The surface that this nanobody covers on an actinomycete acyl carrier protein is formed by two helices and their adjoining loops, with small hydrophobic side chains lying among charged ones. Every structure here is computed, and every judgement of binding comes from a predicted interface, with nothing measured.

The target sequence is MPEVDEIESVVREAVGKALRTTVDDWPVDRPLSEVPDGLFDSLAKLETVGLIERALATGPLAMDDAAAEFGTIASITSWVAGRT

The starting nanobody, numbered sequentially rather than by an antibody scheme, is QVQLQESGGGLVQPGGSLRLSCAASGSTSSIYRMGWYRQVPGKERELVATIANGGSTTFADSARGRFTISRGNAKNTVYLQMNNLKPEDTAVYYCWSFSFYAFGEDTWGQGTQVTVSS

Predicted complex (target, then binder):
Amino acid sequence: MPEVDEIESVVREAVGKALRTTVDDWPVDRPLSEVPDGLFDSLAKLETVGLIERALATGPLAMDDAAAEFGTIASITSWVAGRT
Amino acid sequence: QVQLQESGGGLVQPGGSLRLSCAASGSTSSIYRMGWYRQVPGKERELVATIANGGSTTFADSARGRFTISRGNAKNTVYLQMNNLKPEDTAVYYCWSFSFYAFGEDTWGQGTQVTVSS
């Protein structure tokens, strides 16, 4: 099982790739809705999940109603940890 | 680009063991996770085992307790030790890697046949 620190690192990398930038300095509890111009939208969330699934080799993570869980790096990390 | 080369497949009797090797070459610095999938004809590829740069591993339920995965000293080689093999383990085994390069990059080897038969 991957450790929470590994999961957070993967989440940060995946979010950064979906946004075409780095989120290394983004606080874990800061809302991703604060990313300018609404860039962390539904497509970015799907790209984020796809990268996480591949990086952690989890298979599909069932992102049917996960939009509320994708509010922060911390909440995405917890959501992933609960499914690995 | 990354290239993956498998070796170590073959014919073995039930209860036997095999060790598969996979060597990565090319643009290997950004590989995050490597491992093994397998495919029986007419079925989808299924995960067997993977290992991340930090050493964390994942296993399919069918492999847990019988197979182990490890990295070589150069970090670009992974090994799958398969013990107590069963006819159900007969498949083509593919090395796989995932890199965060670009927008995520999966690479597959050509496959090596493992046949478990009496």
């Amino acid at each position: 099982m991957p450790e929470v620190d590994e999961i957070e690192s993967v989440v940060r990398e995946a979010v950064g790739k979906a946004l075409r930038t780095t989120v290394d300095d983004w606080p874990v509890d800061r809302p991703l809705s604060e990313v300018p111009d609404g860039l962390f939208d539904s497509l970015a969330k799907l790209e984020t999940v796809g990268l996480i699934e591949r990086a952690l080799a989890t298979g599909p993570l069932a992102m049917d109603d996960a939009a509320a869980e994708f509010g922060t790096i911390a909440s995405i990390t917890s959501w992933v940890a609960g499914r690995t | 680009q990354v290239q993956l080369q498998e070796s170590g497949g073959g014919l073995v009797q039930p209860g036997g063991s095999l060790r598969l090797s996979c060597a990565a070459s090319g643009s290997t610095s950004s590989i995050y996770r490597m491992g093994w999938y397998r495919q029986v004809p007419g079925k989808e590829r299924e995960l067997v085992a993977t290992i991340a740069n930090g050493g964390s591993t994942t296993f399919a339920d069918s492999a847990r307790g019988r197979f182990t995965i490890s990295r070589g000293n150069a970090k670009n080689t992974v090994y799958l030790q398969m013990n107590n093999l069963k006819p159900e383990d007969t498949a083509v085994y593919y090395c796989w890697s995932f890199s965060f390069y670009a927008f995520g990059e999966d690479t597959w080897g050509q496959g090596t046949q493992v046949t478990v038969s009496s």

Initially, the binder's Tyr32 and Arg33 in CDR1 and Ser56 in CDR2 converge on target Glu6. CDR3 lays three phenylalanines across the helices toward target Arg20, and its Asp106 pairs with target Arg54. Each variant is built on the incumbent, the best design so far, and compared with it.

After phenylalanine 98 to methionine and phenylalanine 103 to alanine, the binder is predicted to bind far more loosely. The Phe98 ring lies against target Arg54 and Ala55, and Phe103 against target Arg20. The variant has no reliable pose, perhaps because neither replacement offers a flat face to an arginine.

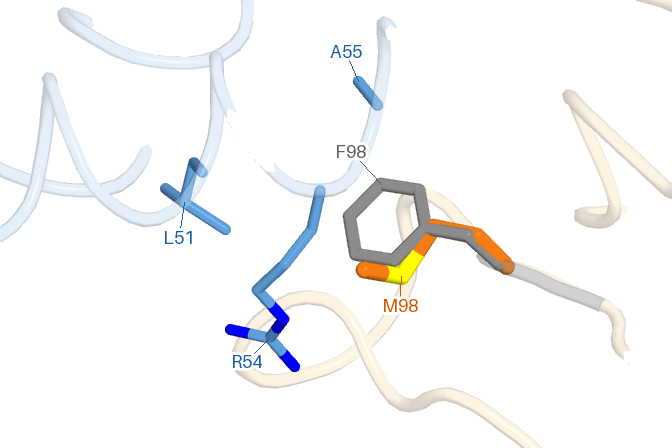
Phenylalanine 98 to methionine, overlaid on the incumbent's pose near target Leu51, Arg54 and Ala55, with the old side chain gray, the new orange and the target blue. These views use one predicted model apiece and draw its polar contacts as dashes; the discussion ignores those that don't recur across predictions.

Swapped into the incumbent, tyrosine 32 to phenylalanine and phenylalanine 100 to glutamate sharply impair predicted binding. The first removes the hydroxyl suited to hydrogen bonding with target Glu6. The second puts a carboxylate where a ring rests on target Glu13, Lys17 and Ala55. Either could explain the uncertain docking.

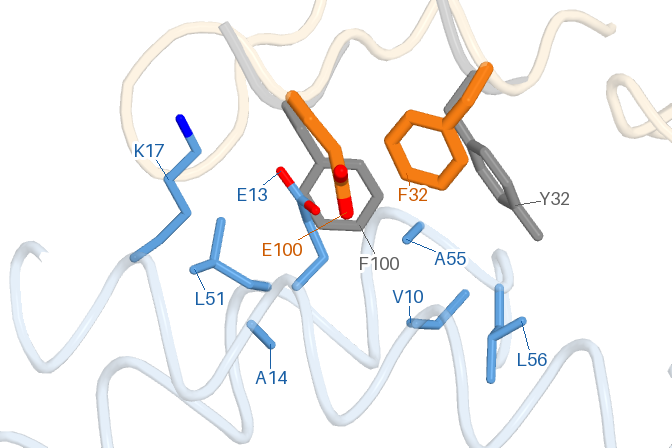
Phenylalanine 100 to glutamate and tyrosine 32 to phenylalanine, overlaid on the incumbent's pose near target Val10, Glu13, Lys17 and Ala55.

If the binder undergoes tyrosine 32 to proline and phenylalanine 98 to tyrosine, its complex is expected to form much less readily. No clear pose emerges. Proline cannot reproduce Tyr32's coverage of target Glu6, Val10 and Ala55, and Tyr98 brings a hydroxyl to a packing site.

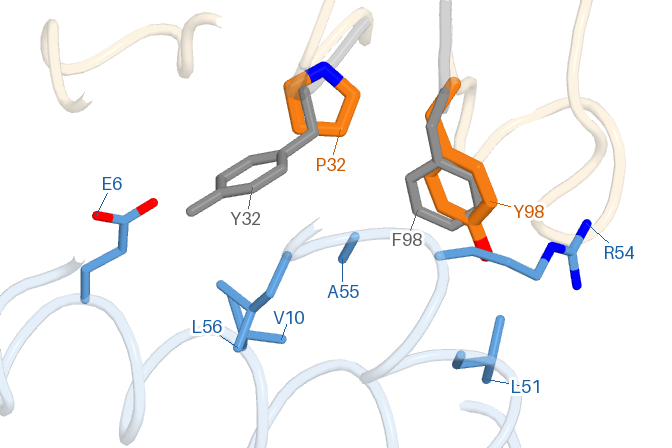
Phenylalanine 98 to tyrosine and tyrosine 32 to proline, overlaid on the incumbent's pose near target Glu6, Val10, Arg54 and Ala55.

With tyrosine 32 to histidine and threonine 50 to isoleucine, the modelled complex seems far more loosely bound. Histidine is shorter and more polar than tyrosine, and may not span target Glu6 and Val10. Thr50, in CDR2, only grazes target Ala57, and the docking is too doubtful to show what isoleucine does there.

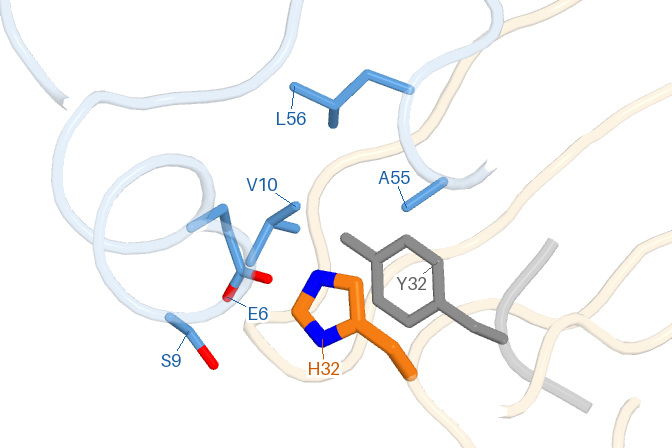
Tyrosine 32 to histidine, with target Glu6, Val10 and Ala55.

After serine 56 to arginine and phenylalanine 100 to tyrosine, predicted binding is much weaker, with no settled pose. Arginine might seem a natural partner for target Glu6, but it is far longer than the serine bonded there, and the binder's Arg33 already supplies a positive charge. Tyr100 also adds polarity to the ring against target Ala55.

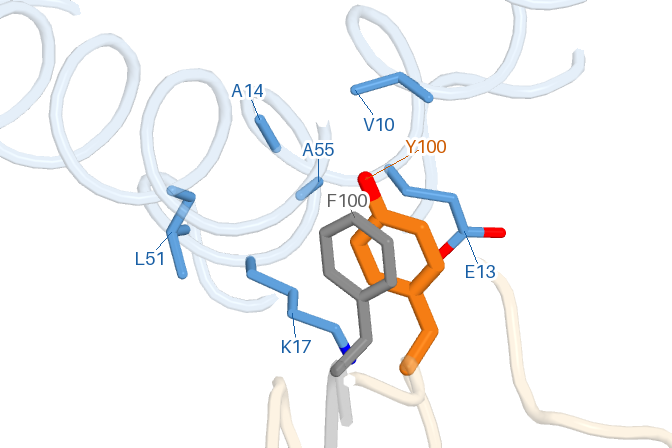
Phenylalanine 100 to tyrosine, with target Val10, Glu13, Lys17 and Ala55.

Introducing phenylalanine 98 to alanine and phenylalanine 100 to alanine severely impairs computed binding. These rings flank target Ala55 and reach Arg54 and Lys17, respectively. Two methyl groups cannot cover that area, which plausibly explains why the binder finds no definite placement.

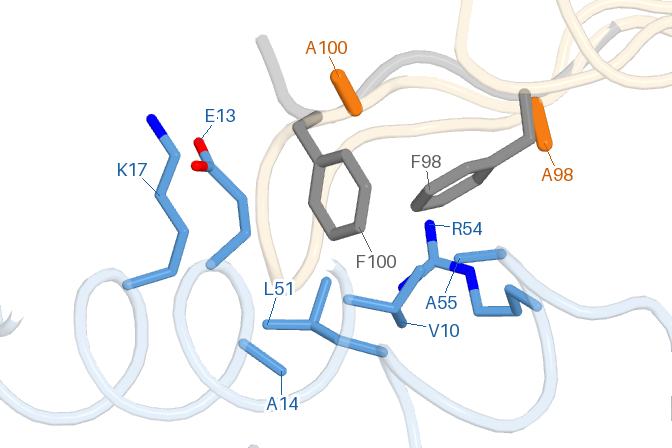
Phenylalanines 98 and 100 to alanine, overlaid on the incumbent's pose near target Lys17, Arg54 and Ala55.

Given tyrosine 32 to methionine and phenylalanine 98 to leucine, the complex is predicted to form much less readily. Both sites stay hydrophobic, but lose their rings around target Ala55, and methionine cannot donate a hydrogen bond to target Glu6. The unresolved pose suggests that greasiness alone is insufficient.

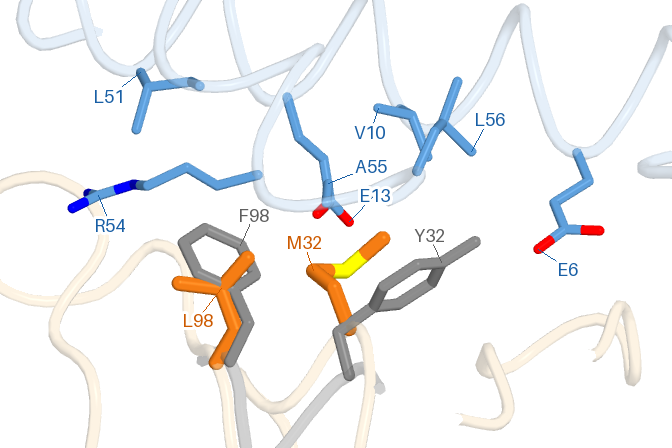
Tyrosine 32 to methionine and phenylalanine 98 to leucine, with target Glu6, Val10, Arg54 and Ala55.

With arginine 33 to isoleucine and phenylalanine 103 to tyrosine, the modelled complex seems far looser and has no dependable geometry. Arg33 makes a salt bridge to target Glu6, hydrogen bonds to the Ala55 backbone and leans on Leu56. Isoleucine can make neither polar interaction, so I suspect it more than the hydroxyl added near target Arg20.

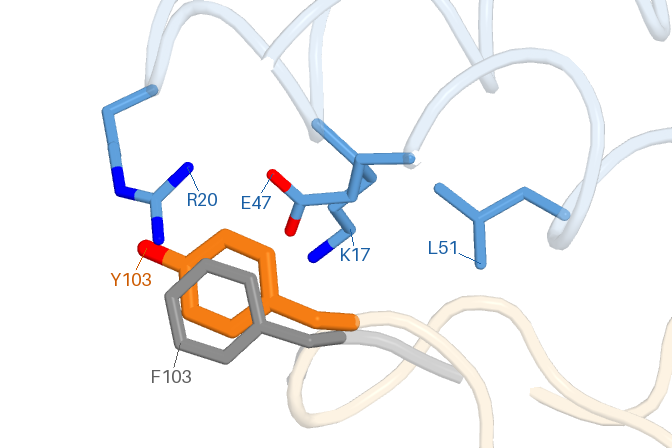
Phenylalanine 103 to tyrosine, with target Lys17, Arg20, Glu47 and Leu51.

After tyrosine 32 to aspartate and glycine 104 to serine, the binder is expected to bind much more loosely. Aspartate puts a negative charge where tyrosine bonds to target Glu6, and serine may disturb the CDR3 backbone where it hydrogen bonds to target Arg54. The pose is too uncertain to check either idea.

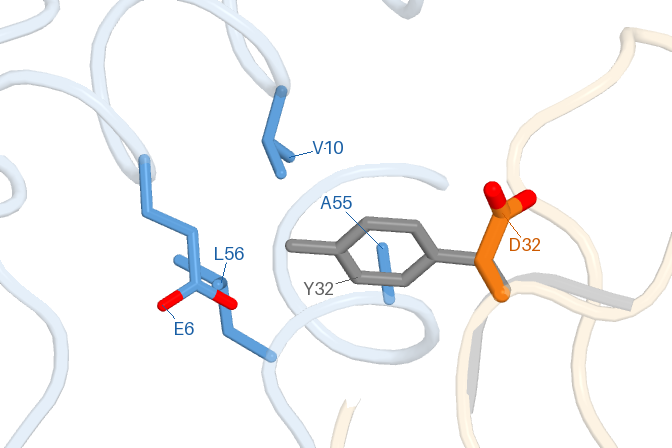
Tyrosine 32 to aspartate, overlaid on the incumbent's pose near target Glu6, Val10 and Ala55.

Placed in the incumbent, alanine 52 to serine and aspartate 106 to asparagine greatly impair predicted binding, leaving no convincing pose. Ala52 merely brushes target Glu6, whereas Asp106 forms a salt bridge with target Arg54. Asparagine keeps the size without the charge, making it the likelier cause.

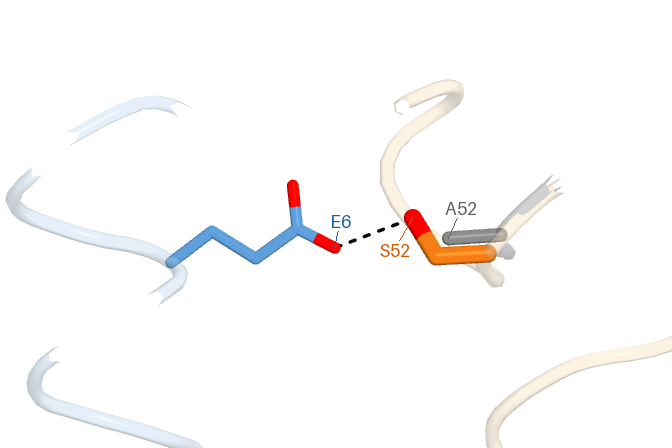
Alanine 52 to serine, with target Glu6.

If the binder takes tyrosine 32 to serine and alanine 102 to leucine, its complex is expected to form far less readily. Serine keeps a hydroxyl, but probably cannot reach target Glu6 or cover Val10. Leucine adds CDR3 bulk where alanine just skims target Lys17, and no trustworthy pose shows where it goes.

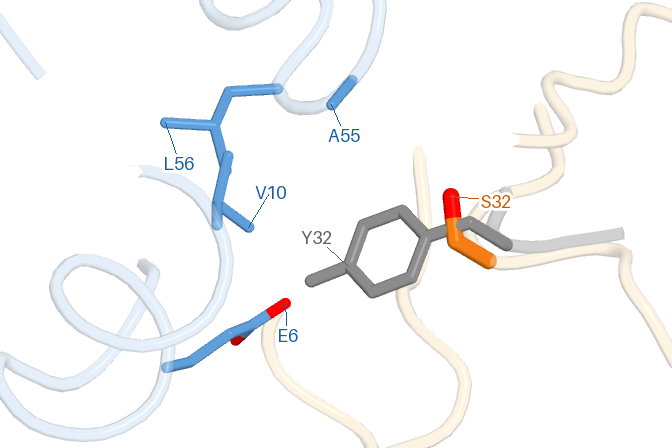
Tyrosine 32 to serine, with target Glu6, Val10 and Ala55.

With tyrosine 101 to phenylalanine and alanine 102 to proline, the modelled complex seems more tightly bound. Tyr101 has no consistent target contact, and both new residues only graze target Lys17. The binder's neighbouring Phe100, however, gives up its backbone hydrogen bond to Lys17 and gains packing on target Val10 and Ala14. Proline may shape CDR3 so that this ring seats better, though the two substitutions cannot be separated. Both pass into the new incumbent.

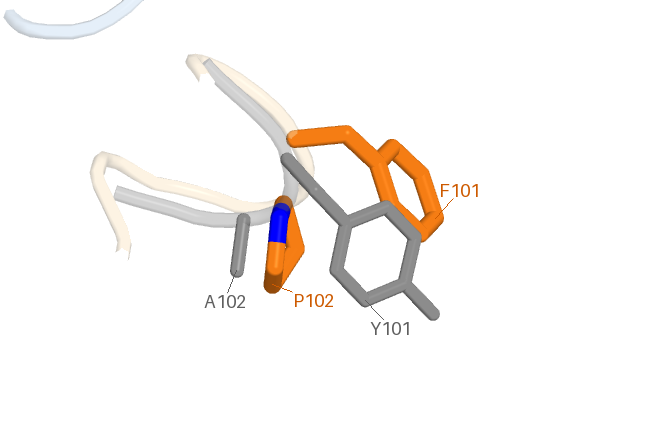
Alanine 102 to proline and tyrosine 101 to phenylalanine, with no target residue near enough to draw.

After phenylalanine 101 to glutamate and phenylalanine 103 to tyrosine, the binder is predicted to bind tighter. Glu101 turns a glancing contact with target Lys17 into a salt bridge, which may outweigh its closeness to the like-charged target Glu13. Tyr103 stays against target Arg20, and the binder's Thr50 now packs against target Ala57. This variant becomes the incumbent, retaining Pro102.

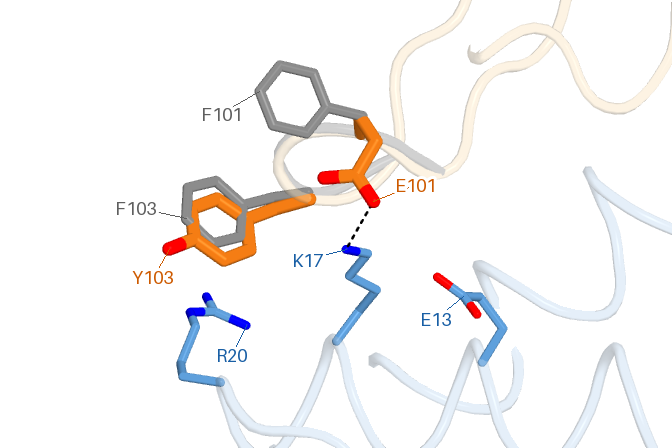
Phenylalanine 103 to tyrosine and phenylalanine 101 to glutamate, with target Glu13, Lys17 and Arg20.

Swapped into this incumbent, serine 56 to valine and tyrosine 103 to phenylalanine impair predicted binding. Valine trades the hydrogen bond to target Glu6 for packing against target Met1 and Pro2, apparently a poor exchange. Phe103 still meets target Arg20, though losing its hydroxyl may also cost something.

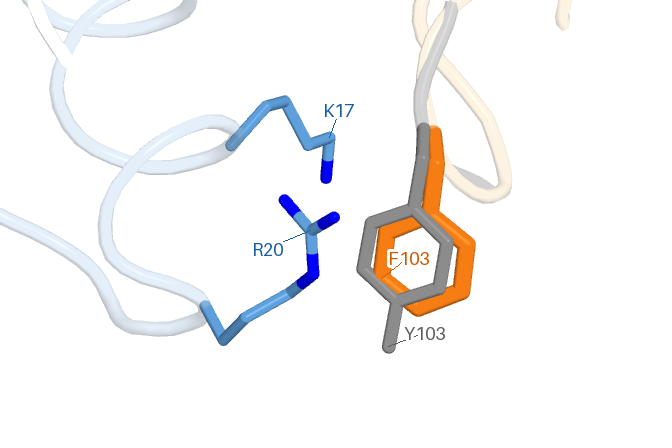
Tyrosine 103 to phenylalanine, with target Lys17 and Arg20.

Given serine 56 to histidine and glycine 104 to leucine, the complex is expected to form much less readily, and its pose is indeterminate. Histidine may be too large to reproduce serine's bond to target Glu6. Gly104 by now only lightly touches target Leu51 and Arg54, but leucine could crowd them or strain the loop.

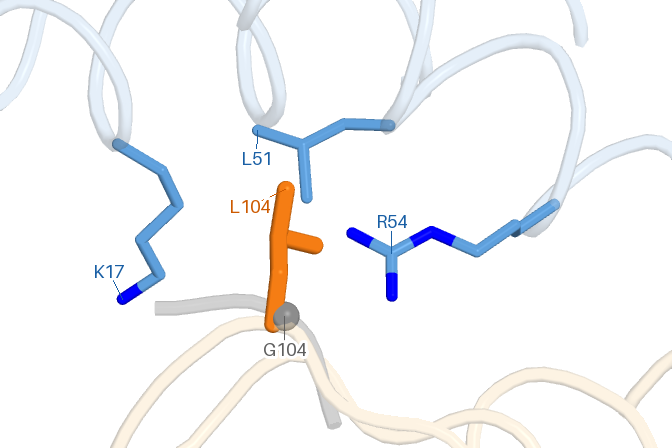
Glycine 104 to leucine, overlaid on the incumbent's pose near target Lys17, Leu51 and Arg54.

With threonine 50 to valine and serine 56 to arginine, the modelled complex seems far more loosely bound. Valine is nearly the shape of the threonine against target Ala57, while arginine again replaces a small partner of target Glu6 with a long one. I lean toward arginine as the cause, but there is no firm pose to inspect.

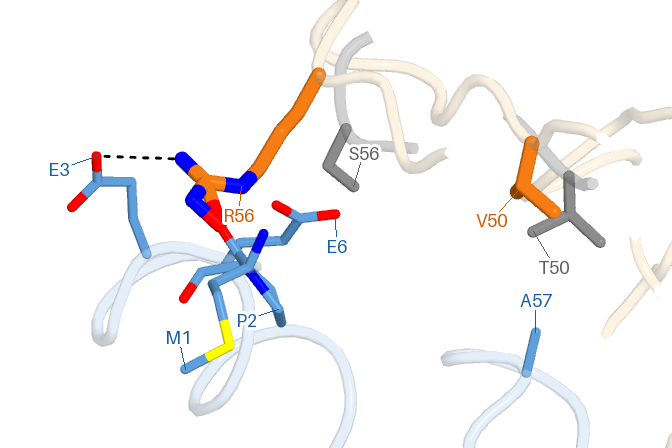
Serine 56 to arginine and threonine 50 to valine, with target Met1, Pro2, Glu6 and Ala57.

After tyrosine 32 to asparagine and tyrosine 103 to phenylalanine, the binder is predicted to bind more loosely. Asn32 still touches target Ala55, but loses the Glu6 hydrogen bond and the Val10 packing, consistent with its shorter reach. Phe103 remains on target Arg20, and a new contact between the binder's Phe100 and target Leu51 evidently does not compensate.

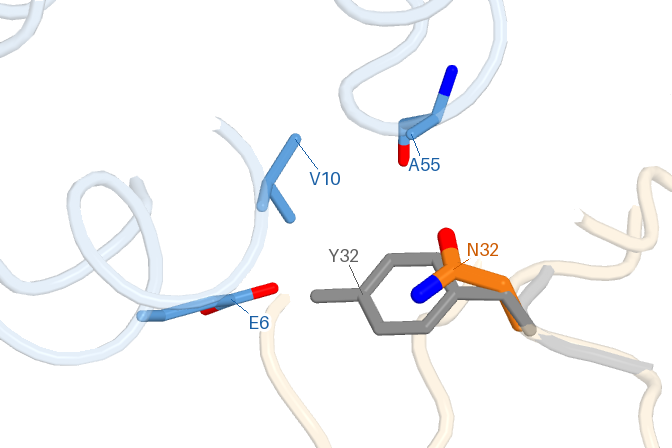
Tyrosine 32 to asparagine, with target Glu6, Val10 and Ala55.

Introducing threonine 50 to isoleucine and tyrosine 103 to lysine sharply impairs computed binding and leaves the docking unclear. Lysine replaces the ring against target Arg20 with a positive charge that may repel it, and isoleucine may crowd target Ala57.

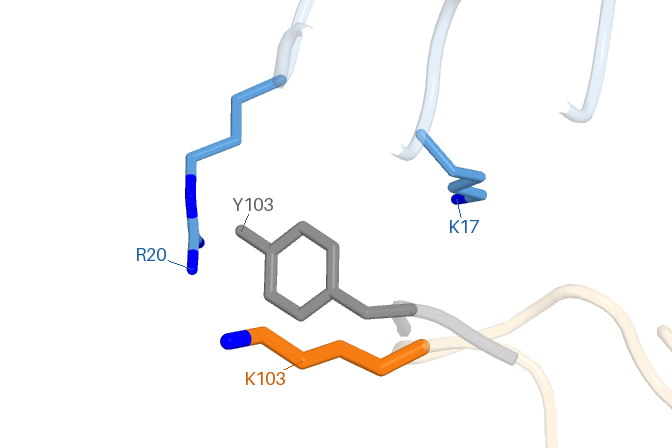
Tyrosine 103 to lysine, with target Lys17 and Arg20.

If the binder undergoes threonine 58 to histidine and tyrosine 103 to phenylalanine, its complex is predicted to form far less readily. In CDR2, Thr58 brushes target Leu56 and Ala57, and histidine brushes only Ala57. Phe103 leaves target Arg20 and just grazes Leu51. Since phenylalanine holds Arg20 in other variants, His58 may be shifting the binder, but these contacts do not explain so large a drop.

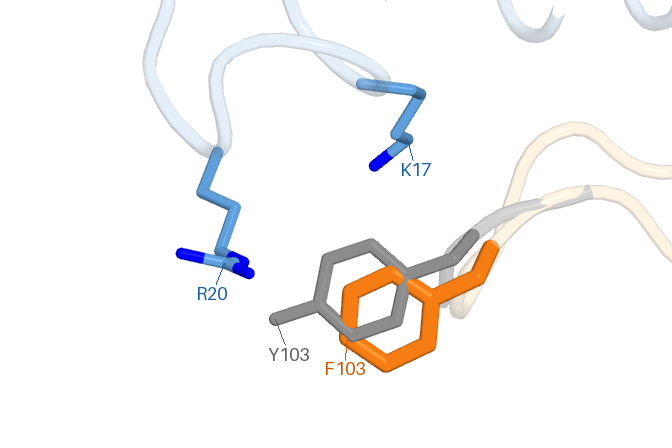
Tyrosine 103 to phenylalanine, with target Lys17 and Arg20.

The best design overall carries tyrosine 101 to glutamate, alanine 102 to proline and phenylalanine 103 to tyrosine. It is predicted to bind far better than the start, with moderate confidence in its modelled interface.

Its sequence is QVQLQESGGGLVQPGGSLRLSCAASGSTSSIYRMGWYRQVPGKERELVATIANGGSTTFADSARGRFTISRGNAKNTVYLQMNNLKPEDTAVYYCWSFSFEPYGEDTWGQGTQVTVSS

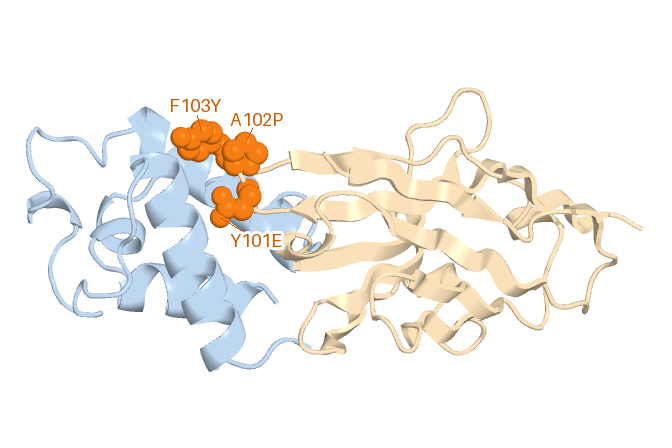
The final complex, with the target pale blue, the binder pale orange and the side chains that differ from the start as orange spheres.

Because every variant changes two positions, preferences at any one site remain inferences. The predictions favor surrounding target Glu6 with the binder's Tyr32, Arg33 and Ser56: a long aromatic donor that also covers target Val10 and Ala55, a positive charge, and a small hydroxyl. They favor phenylalanines at binder positions 98 and 100, the first over target Leu51, Arg54 and Ala55, the second over Val10, Glu13, Ala14, Lys17 and Ala55. Around that core, they favor acidic binder residues at 101 and 106 for target Lys17 and Arg54, proline at 102, an aromatic ring, perhaps best tyrosine, at 103 against target Arg20, and threonine at 50 against target Ala57.

They disfavor removing the core rings or adding hydroxyls to those at 98 and 100, breaking the polar contacts to target Glu6 or Arg54, placing like charges against target Glu6 or Arg20, and enlarging binder positions 50, 56, 58 or 104.